The target is an SRPBCC family protein from an unclassified Lactobacillus, possibly a single domain of it.

Target sequence: MEQKIFTNVRLVNQNQEQVQRFLLQPQSILKWVPEIRITEQSSDQFVIERTTEAPNKREQIKIISDNDQVTYVSTQGKIAYQVEFQLSKQSGKTLIKESLYLADQAAGKLPLKLLKPIAKHAFNLNLNNLAQVLEAQS

Starting nanobody, numbered sequentially along the chain: EVQLVESGGGLVQAGESLRLSCAASGSIASFWLPGWYRQPPGKQREGVAAILADGATGYAESVKGRFAISKANAKNTVYLQMNSLRPEDTAVYYCKVSSHLDDYWGQGTQVTVSS

Computed backbone of the complex, before any changes:
Amino acid sequence: MEQKIFTNVRLVNQNQEQVQRFLLQPQSILKWVPEIRITEQSSDQFVIERTTEAPNKREQIKIISDNDQVTYVSTQGKIAYQVEFQLSKQSGKTLIKESLYLADQAAGKLPLKLLKPIAKHAFNLNLNNLAQVLEAQS
Amino acid sequence: EVQLVESGGGLVQAGESLRLSCAASGSIASFWLPGWYRQPPGKQREGVAAILADGATGYAESVKGRFAISKANAKNTVYLQMNSLRPEDTAVYYCKVSSHLDDYWGQGTQVTVSS
Repeated sequence: MEQKIFTNVRLVNQNQEQVQRFLLQPQSILKWVPEIRITEQSSDQFVIERTTEAPNKREQIKIISDNDQVTYVSTQGKIAYQVEFQLSKQSGKTLIKESLYLADQAAGKLPLKLLKPIAKHAFNLNLNNLAQVLEAQS
Repeated sequence: EVQLVESGGGLVQAGESLRLSCAASGSIASFWLPGWYRQPPGKQREGVAAILADGATGYAESVKGRFAISKANAKNTVYLQMNSLRPEDTAVYYCKVSSHLDDYWGQGTQVTVSS
């Protein structure tokens, strides 16, 4: 059972097909998420390690695609979570709706009222990085 | 393997201030979530304030604007400045630090705020 924690929204000047293709490539995450490296990769899963201290120092991510949605499912870290990217077209641009979900057992172990605004902001900063990378592609 | 010792609690009147300290023994440089929690009488322990490794802070709504968390890495110490105290702030206050492997708690220090 997963609990939605927050949603961030960003309009990106890039077509939806390109946004979706970018999110589906594991190596793309290195271009918009700072201070990580990929240490293992298979066809639909990869392992990232953070170079700084974090709750998920090491975690495994599986990428799931369904129509206009890309989901990153994180396991094997201290906090299991998933991030859903809902994509929709708006006047030649793409609206990205980024929603974070936590498993009930992870949510119960965290001071969510303290952490939610901090995490929402941190994910929003990375979402802005994602938008900048996507808009810089020709 | 890490011991946390809280200090600075006591009995104060509403409107006064206290500063709690949490001194860590051993090596704490790798902790990502130093924080303060409290357990009011007859209630479950609740989060009060936390500070991330990068310095970002979070607060419970009931203390936002009155309490300030900080840390001094060179002293292995986490602080909680508590201003404009209210009777509902009465609780045992606990220091907690987290690593990716484990969580460590202090013994707690009593804060009592009389009206």

All structures and all gains or losses in binding described here are computational predictions, unchecked by experiment.

## Mutant 1: D54N and S98F

In the starting binder, D54 of CDR2 has no stable partner, and S98 of CDR3 only grazes target K78. Against that design, the pair D54N and S98F likely wins on binding, and it becomes the current lead.

The binder shifts position. N54 brushes target E53, and F98 rests against target K109, L110 and P111. Binder W32 leaves target A54 for K78 and L110, and binder L101 also reaches L110. Target K78 loses its bonds to binder S99 and D103. Burying an aromatic ring on a largely nonpolar patch plausibly outweighs those losses, though neither change is tested alone.

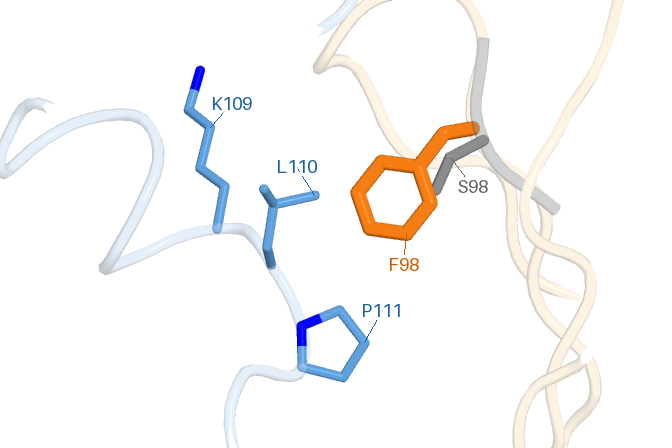
S98F beside target K109, L110 and P111, with the old binder overlaid on the new pose, the old side chain gray, the new one orange and target residues blue. These views use one predicted model apiece and draw its polar contacts as dashes; the discussion ignores those that don't recur across predictions.

## Mutant 2: L33T and F98L

Binder L33, in CDR1, lies against target P111 and L115, while F98 covers target K109, L110 and P111. The L33T, F98L variant shows much poorer predicted binding than the current lead.

No reliable bound arrangement emerges. Both changes shrink side chains that meet around target P111, so lost nonpolar packing is a reasonable suspect.

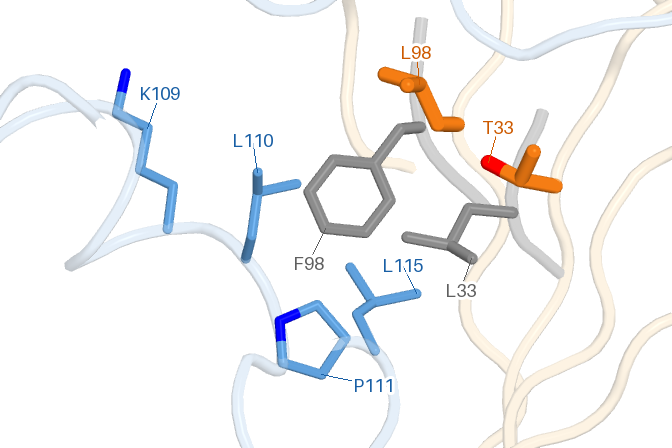
L33T and F98L overlaid on the lead's pose, near target K109, L110, P111 and L115.

## Mutant 3: S99D

S99D alters a CDR3 serine that now has no lasting contact with the target. The variant is predicted to bind the target better and becomes the current lead.

D99 has no steady partner either, so contacts do not explain the gain. Its negative charge may be drawn toward the lysines on this face of the target.

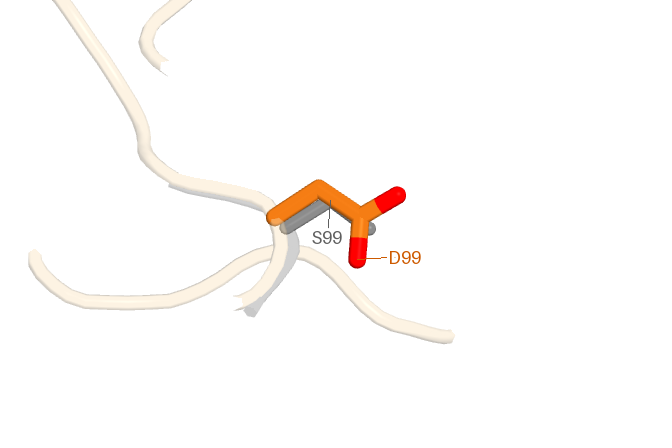
S99D, with no target residue close enough to be drawn.

## Mutant 4: G58A and F98D

Binder G58, in CDR2, skims target L114 and I118, and F98 sits on the target's K109 to P111 stretch. Once G58A and F98D are made, the predicted interaction is severely undermined.

The binder finds no convincing placement. Although target K109 is nearby, aspartate is probably a poor substitute for a ring lying on leucine and proline, since burying a charge costs it its water. The added methyl at 58 could also contribute.

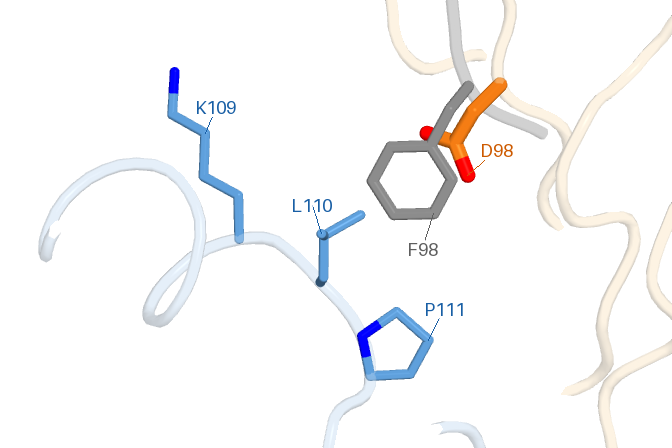
F98D overlaid on the lead's pose, near target K109, L110 and P111.

## Mutant 5: L33T and K96R

Binder L33 contacts target P111 and L115, and K96 of CDR3 lightly touches target K109. With L33T and K96R installed, the nanobody is expected to be a far inferior binder.

Its position on the target is uncertain. K96R preserves charge, and L33T has now featured in two heavy losses, which suggests that a short, polar threonine cannot fill leucine's place.

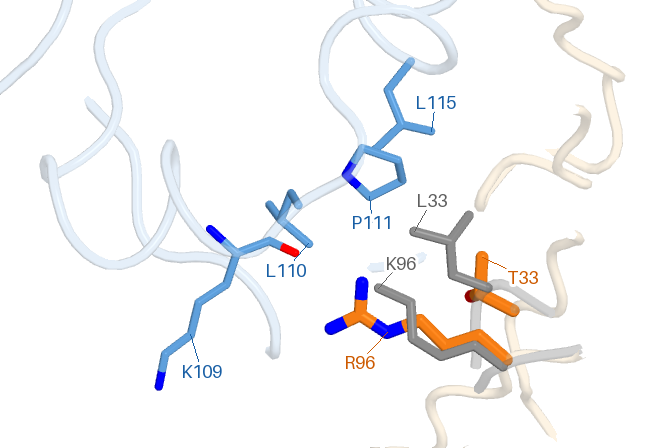
L33T and K96R overlaid on the lead's pose, near target K109, L110, P111 and L115.

## Mutant 6: A50Y and L52W

In CDR2, binder A50 sits against target L114 and binder L52 against target I118, both on a helix. With A50Y and L52W, the binder likely ranks far below the current lead.

No dependable complex forms in the prediction. Aromatic rings suit nonpolar surfaces chemically, but these may be too bulky where smaller side chains already reach the helix.

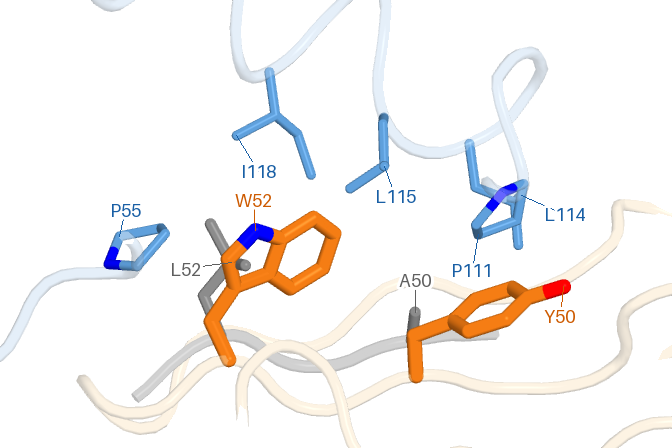
A50Y and L52W, with target P55, P111, L114, L115 and I118.

## Mutant 7: A53S, N54D and F98E

Binder A53 rests on target E53, which binder N54 also brushes, while F98 lies on target K109, L110 and P111. Against the current lead, the combination of A53S, N54D and F98E likely loses on binding by a wide margin.

The binding geometry is left unresolved. Glutamate is longer than the aspartate tried at 98, but it again puts a charge on a mostly nonpolar patch. That is the likeliest cause, though the CDR2 changes may add to it.

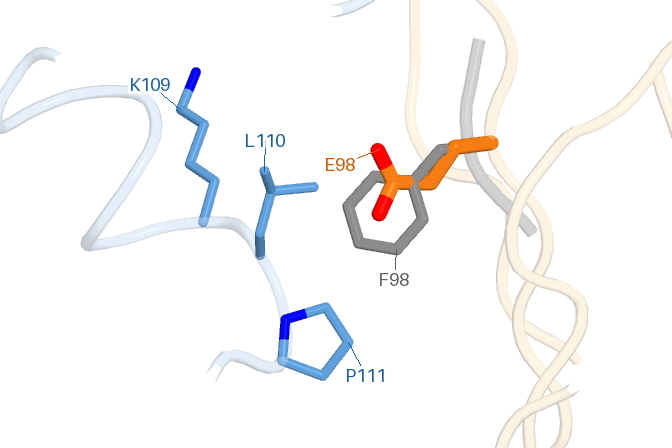
F98E overlaid on the lead's pose, near target K109, L110 and P111.

## Mutant 8: A56T, Y59T and L101R

In CDR2, binder A56 grazes target I118 and Y59 grazes target L114. In CDR3, L101 nestles against target A106 and L110. The A56T, Y59T, L101R variant shows much poorer predicted binding.

T56 makes fuller contact with target I118, T59 still grazes L114, and binder K96 gains a hydrogen bond to the backbone of target K109. However, R101 merely brushes K109, binder A50 loses target L114, and binder H100 loses target K78. Trading leucine's packing for a positive charge near a lysine probably costs more than the new contacts return.

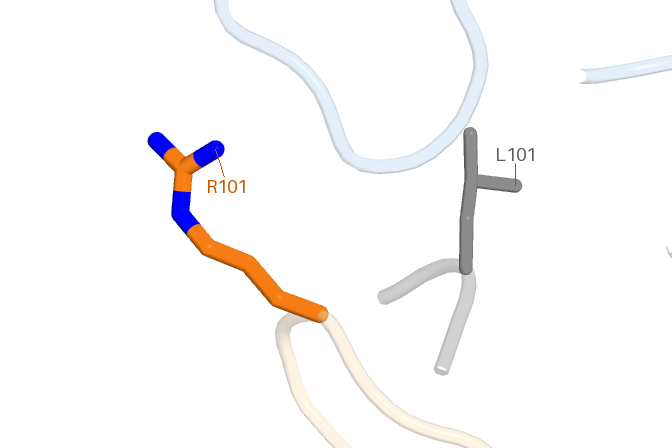
L101R, with the old binder overlaid on the new pose and no target residue close enough to be drawn.

## Mutant 9: A56V, F98D and L101R

Binder A56 lies at the edge of target I118, while F98 and L101 together cover target A106 and K109 to P111. The A56V, F98D, L101R variant is predicted to bind the target far worse.

It cannot be placed with confidence. Both CDR3 residues that flank target L110 become charged, which likely removes a hydrophobic anchor and hides any effect of V56.

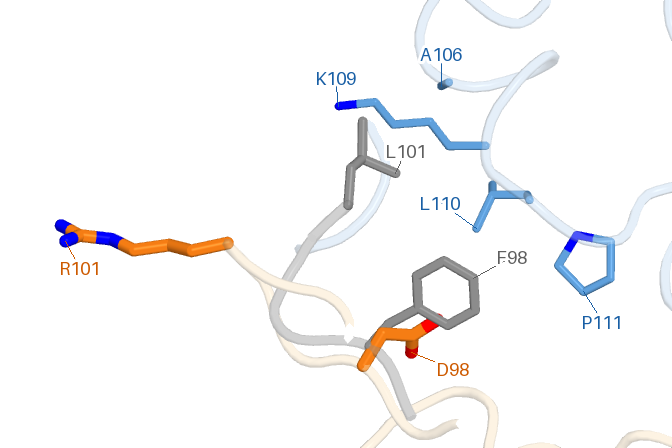
F98D and L101R overlaid on the lead's pose, near target A106, K109, L110 and P111.

## Mutant 10: L33Y and L101G

Binder L33 meets target P111 and L115, and binder L101 meets target A106 and L110. Once L33Y and L101G are made, the modelled interaction is greatly weakened.

No trustworthy pose results. Tyrosine may crowd the space at 33, while glycine removes the side chain at 101 and loosens the loop. Either could account for the loss.

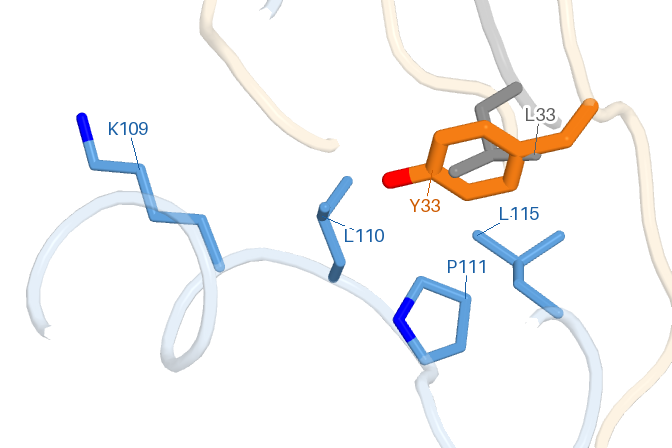
L33Y, with target K109, L110, P111 and L115.

## Mutant 11: S30R and N54D

Binder S30, in CDR1, just reaches target K78, and binder N54 just reaches target E53. With S30R and N54D installed, the nanobody is expected to be a superior binder, and this is the new current lead.

R30 has no stable partner, D54 still grazes target E53, and binder H100 comes off target K78. These contacts offer no explanation for the gain. The result does make N54D a less likely culprit in mutant 7.

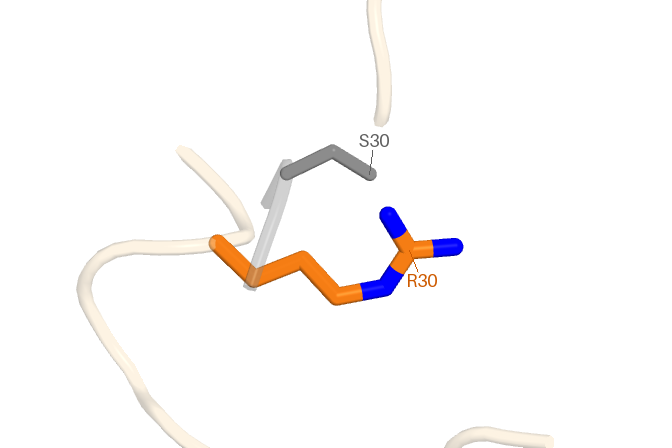
S30R, with no target residue close enough to be drawn.

## Mutant 12: L33Y and A50L

Binder L33 and A50 cover adjoining parts of the target, P111 and L115 for the first and L114 for the second. With L33Y and A50L, the binder likely ranks far below the current lead.

The prediction settles on no clear complex. Both side chains grow, and they may hold the binder away from the helix. Leucine at 50, like tyrosine earlier, accompanies a large loss, though neither comes alone.

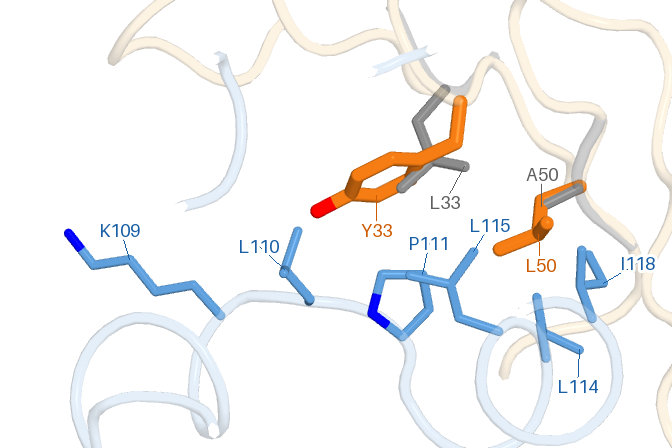
L33Y and A50L overlaid on the lead's pose, near target P111, L114, L115 and I118.

## Mutant 13: L33Y and A53F

Binder L33 lies on target P111 and L115, and binder A53 now rests on target A54. Against the current lead, the pair L33Y and A53F likely loses heavily on binding.

Again the placement is unreliable. L33Y has fared badly with three different partners, making it the common suspect, although phenylalanine at 53 may also crowd the target loop.

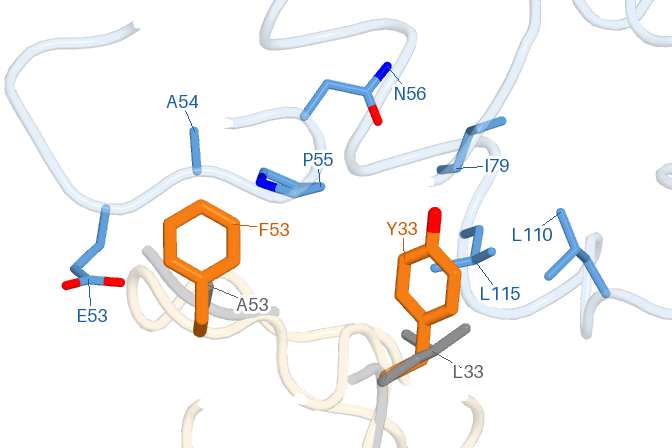
L33Y and A53F overlaid on the lead's pose, near target E53, A54, P55, L110 and L115.

## Mutant 14: A29S, P34L and D54N

Binder A29 and P34, both in CDR1, have no steady target contact, and binder D54 grazes target E53. The A29S, P34L, D54N variant shows better predicted binding and takes over as the current lead.

S29 and L34 also lack steady contacts, while N54 lightly touches target E53, A54 and P55. Target K78 gains a hydrogen bond from the backbone of binder R30, a salt bridge with D99 and packing from H100. Replacing proline may let CDR1 settle differently, but the three changes cannot be separated. Position 54 has now changed in both directions within improved mutants, so its preference remains unclear.

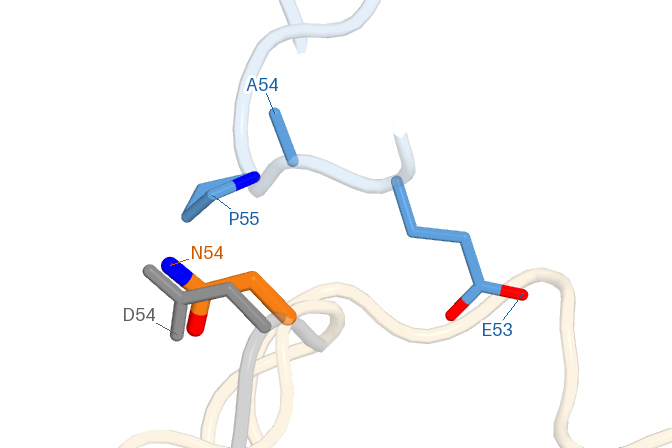
D54N beside target E53, A54 and P55.

## Mutant 15: L33I and N54L

Binder L33 contacts target P111 and L115, and binder N54 skims target E53, A54 and P55. The L33I, N54L variant is predicted to bind the target far worse.

I33 keeps leucine's partners, L54 leans on target E53, and binder L101 gains target I79. Yet binder W32 loses target K78, Y37 loses P111, and L52 loses P55. Isoleucine's branching near the backbone, or a greasy leucine against glutamate, may disturb the surrounding fit.

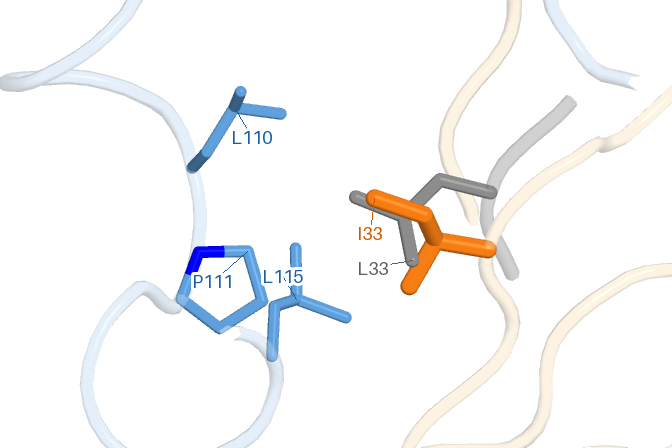
L33I, with target L110, P111 and L115.

## Mutant 16: R30Y and Y59H

Binder R30 hydrogen-bonds to target K78 through its backbone, and binder Y59 grazes target L114. Once R30Y and Y59H are made, the predicted interaction stays about as strong as in the current lead, which is retained.

Y30 keeps the hydrogen bond and H59 keeps the glancing contact. A backbone bond needs no particular side chain, which likely explains the tolerance at 30.

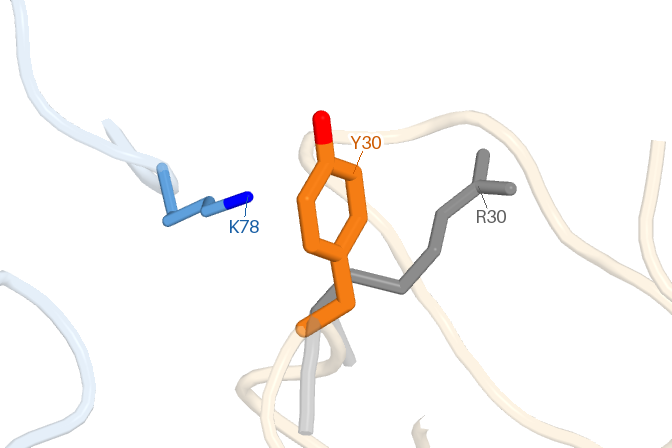
R30Y beside target K78.

## The final design and what the target wants

Mutant 14 is the best design overall, carrying A29S, S30R, P34L, D54N, S98F and S99D. It is predicted to bind far better than the starting nanobody, with a confidently modelled interface.

Final sequence: EVQLVESGGGLVQAGESLRLSCAASGSISRFWLLGWYRQPPGKQREGVAAILANGATGYAESVKGRFAISKANAKNTVYLQMNSLRPEDTAVYYCKVFDHLDDYWGQGTQVTVSS

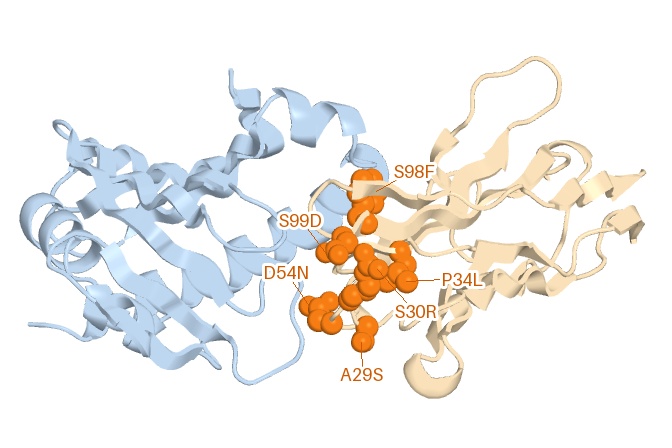
The whole final complex, with the target pale blue, the binder pale orange and side chains that differ from the start shown as orange spheres.

The predictions favor close nonpolar packing along the target from A106 to I118. Binder F98 covers target K109 and L110, while L101 rests on A106 and bonds to K109 through its backbone. Binder L33 fits against target P111 and L115, with framework Y37 also on P111. A small A50 meets target L114, and L52 spans target P55 and I118. The large ring of binder W32, never varied, ties together target P55, K78, I79 and L110.

Target K78 is the polar focus, engaged by an acidic side chain at binder 99, by H100 and by the backbone at 30. Positions 30 and 59 appear tolerant, and 54 accepts asparagine or aspartate.

The predictions disfavor replacing binder L33, even with isoleucine, shrinking or charging F98, putting arginine or glycine at 101, and adding bulk at 50 or 52. These warnings all come from combined changes, so they are firmest at 33 and 98, where losses recur with several different partners.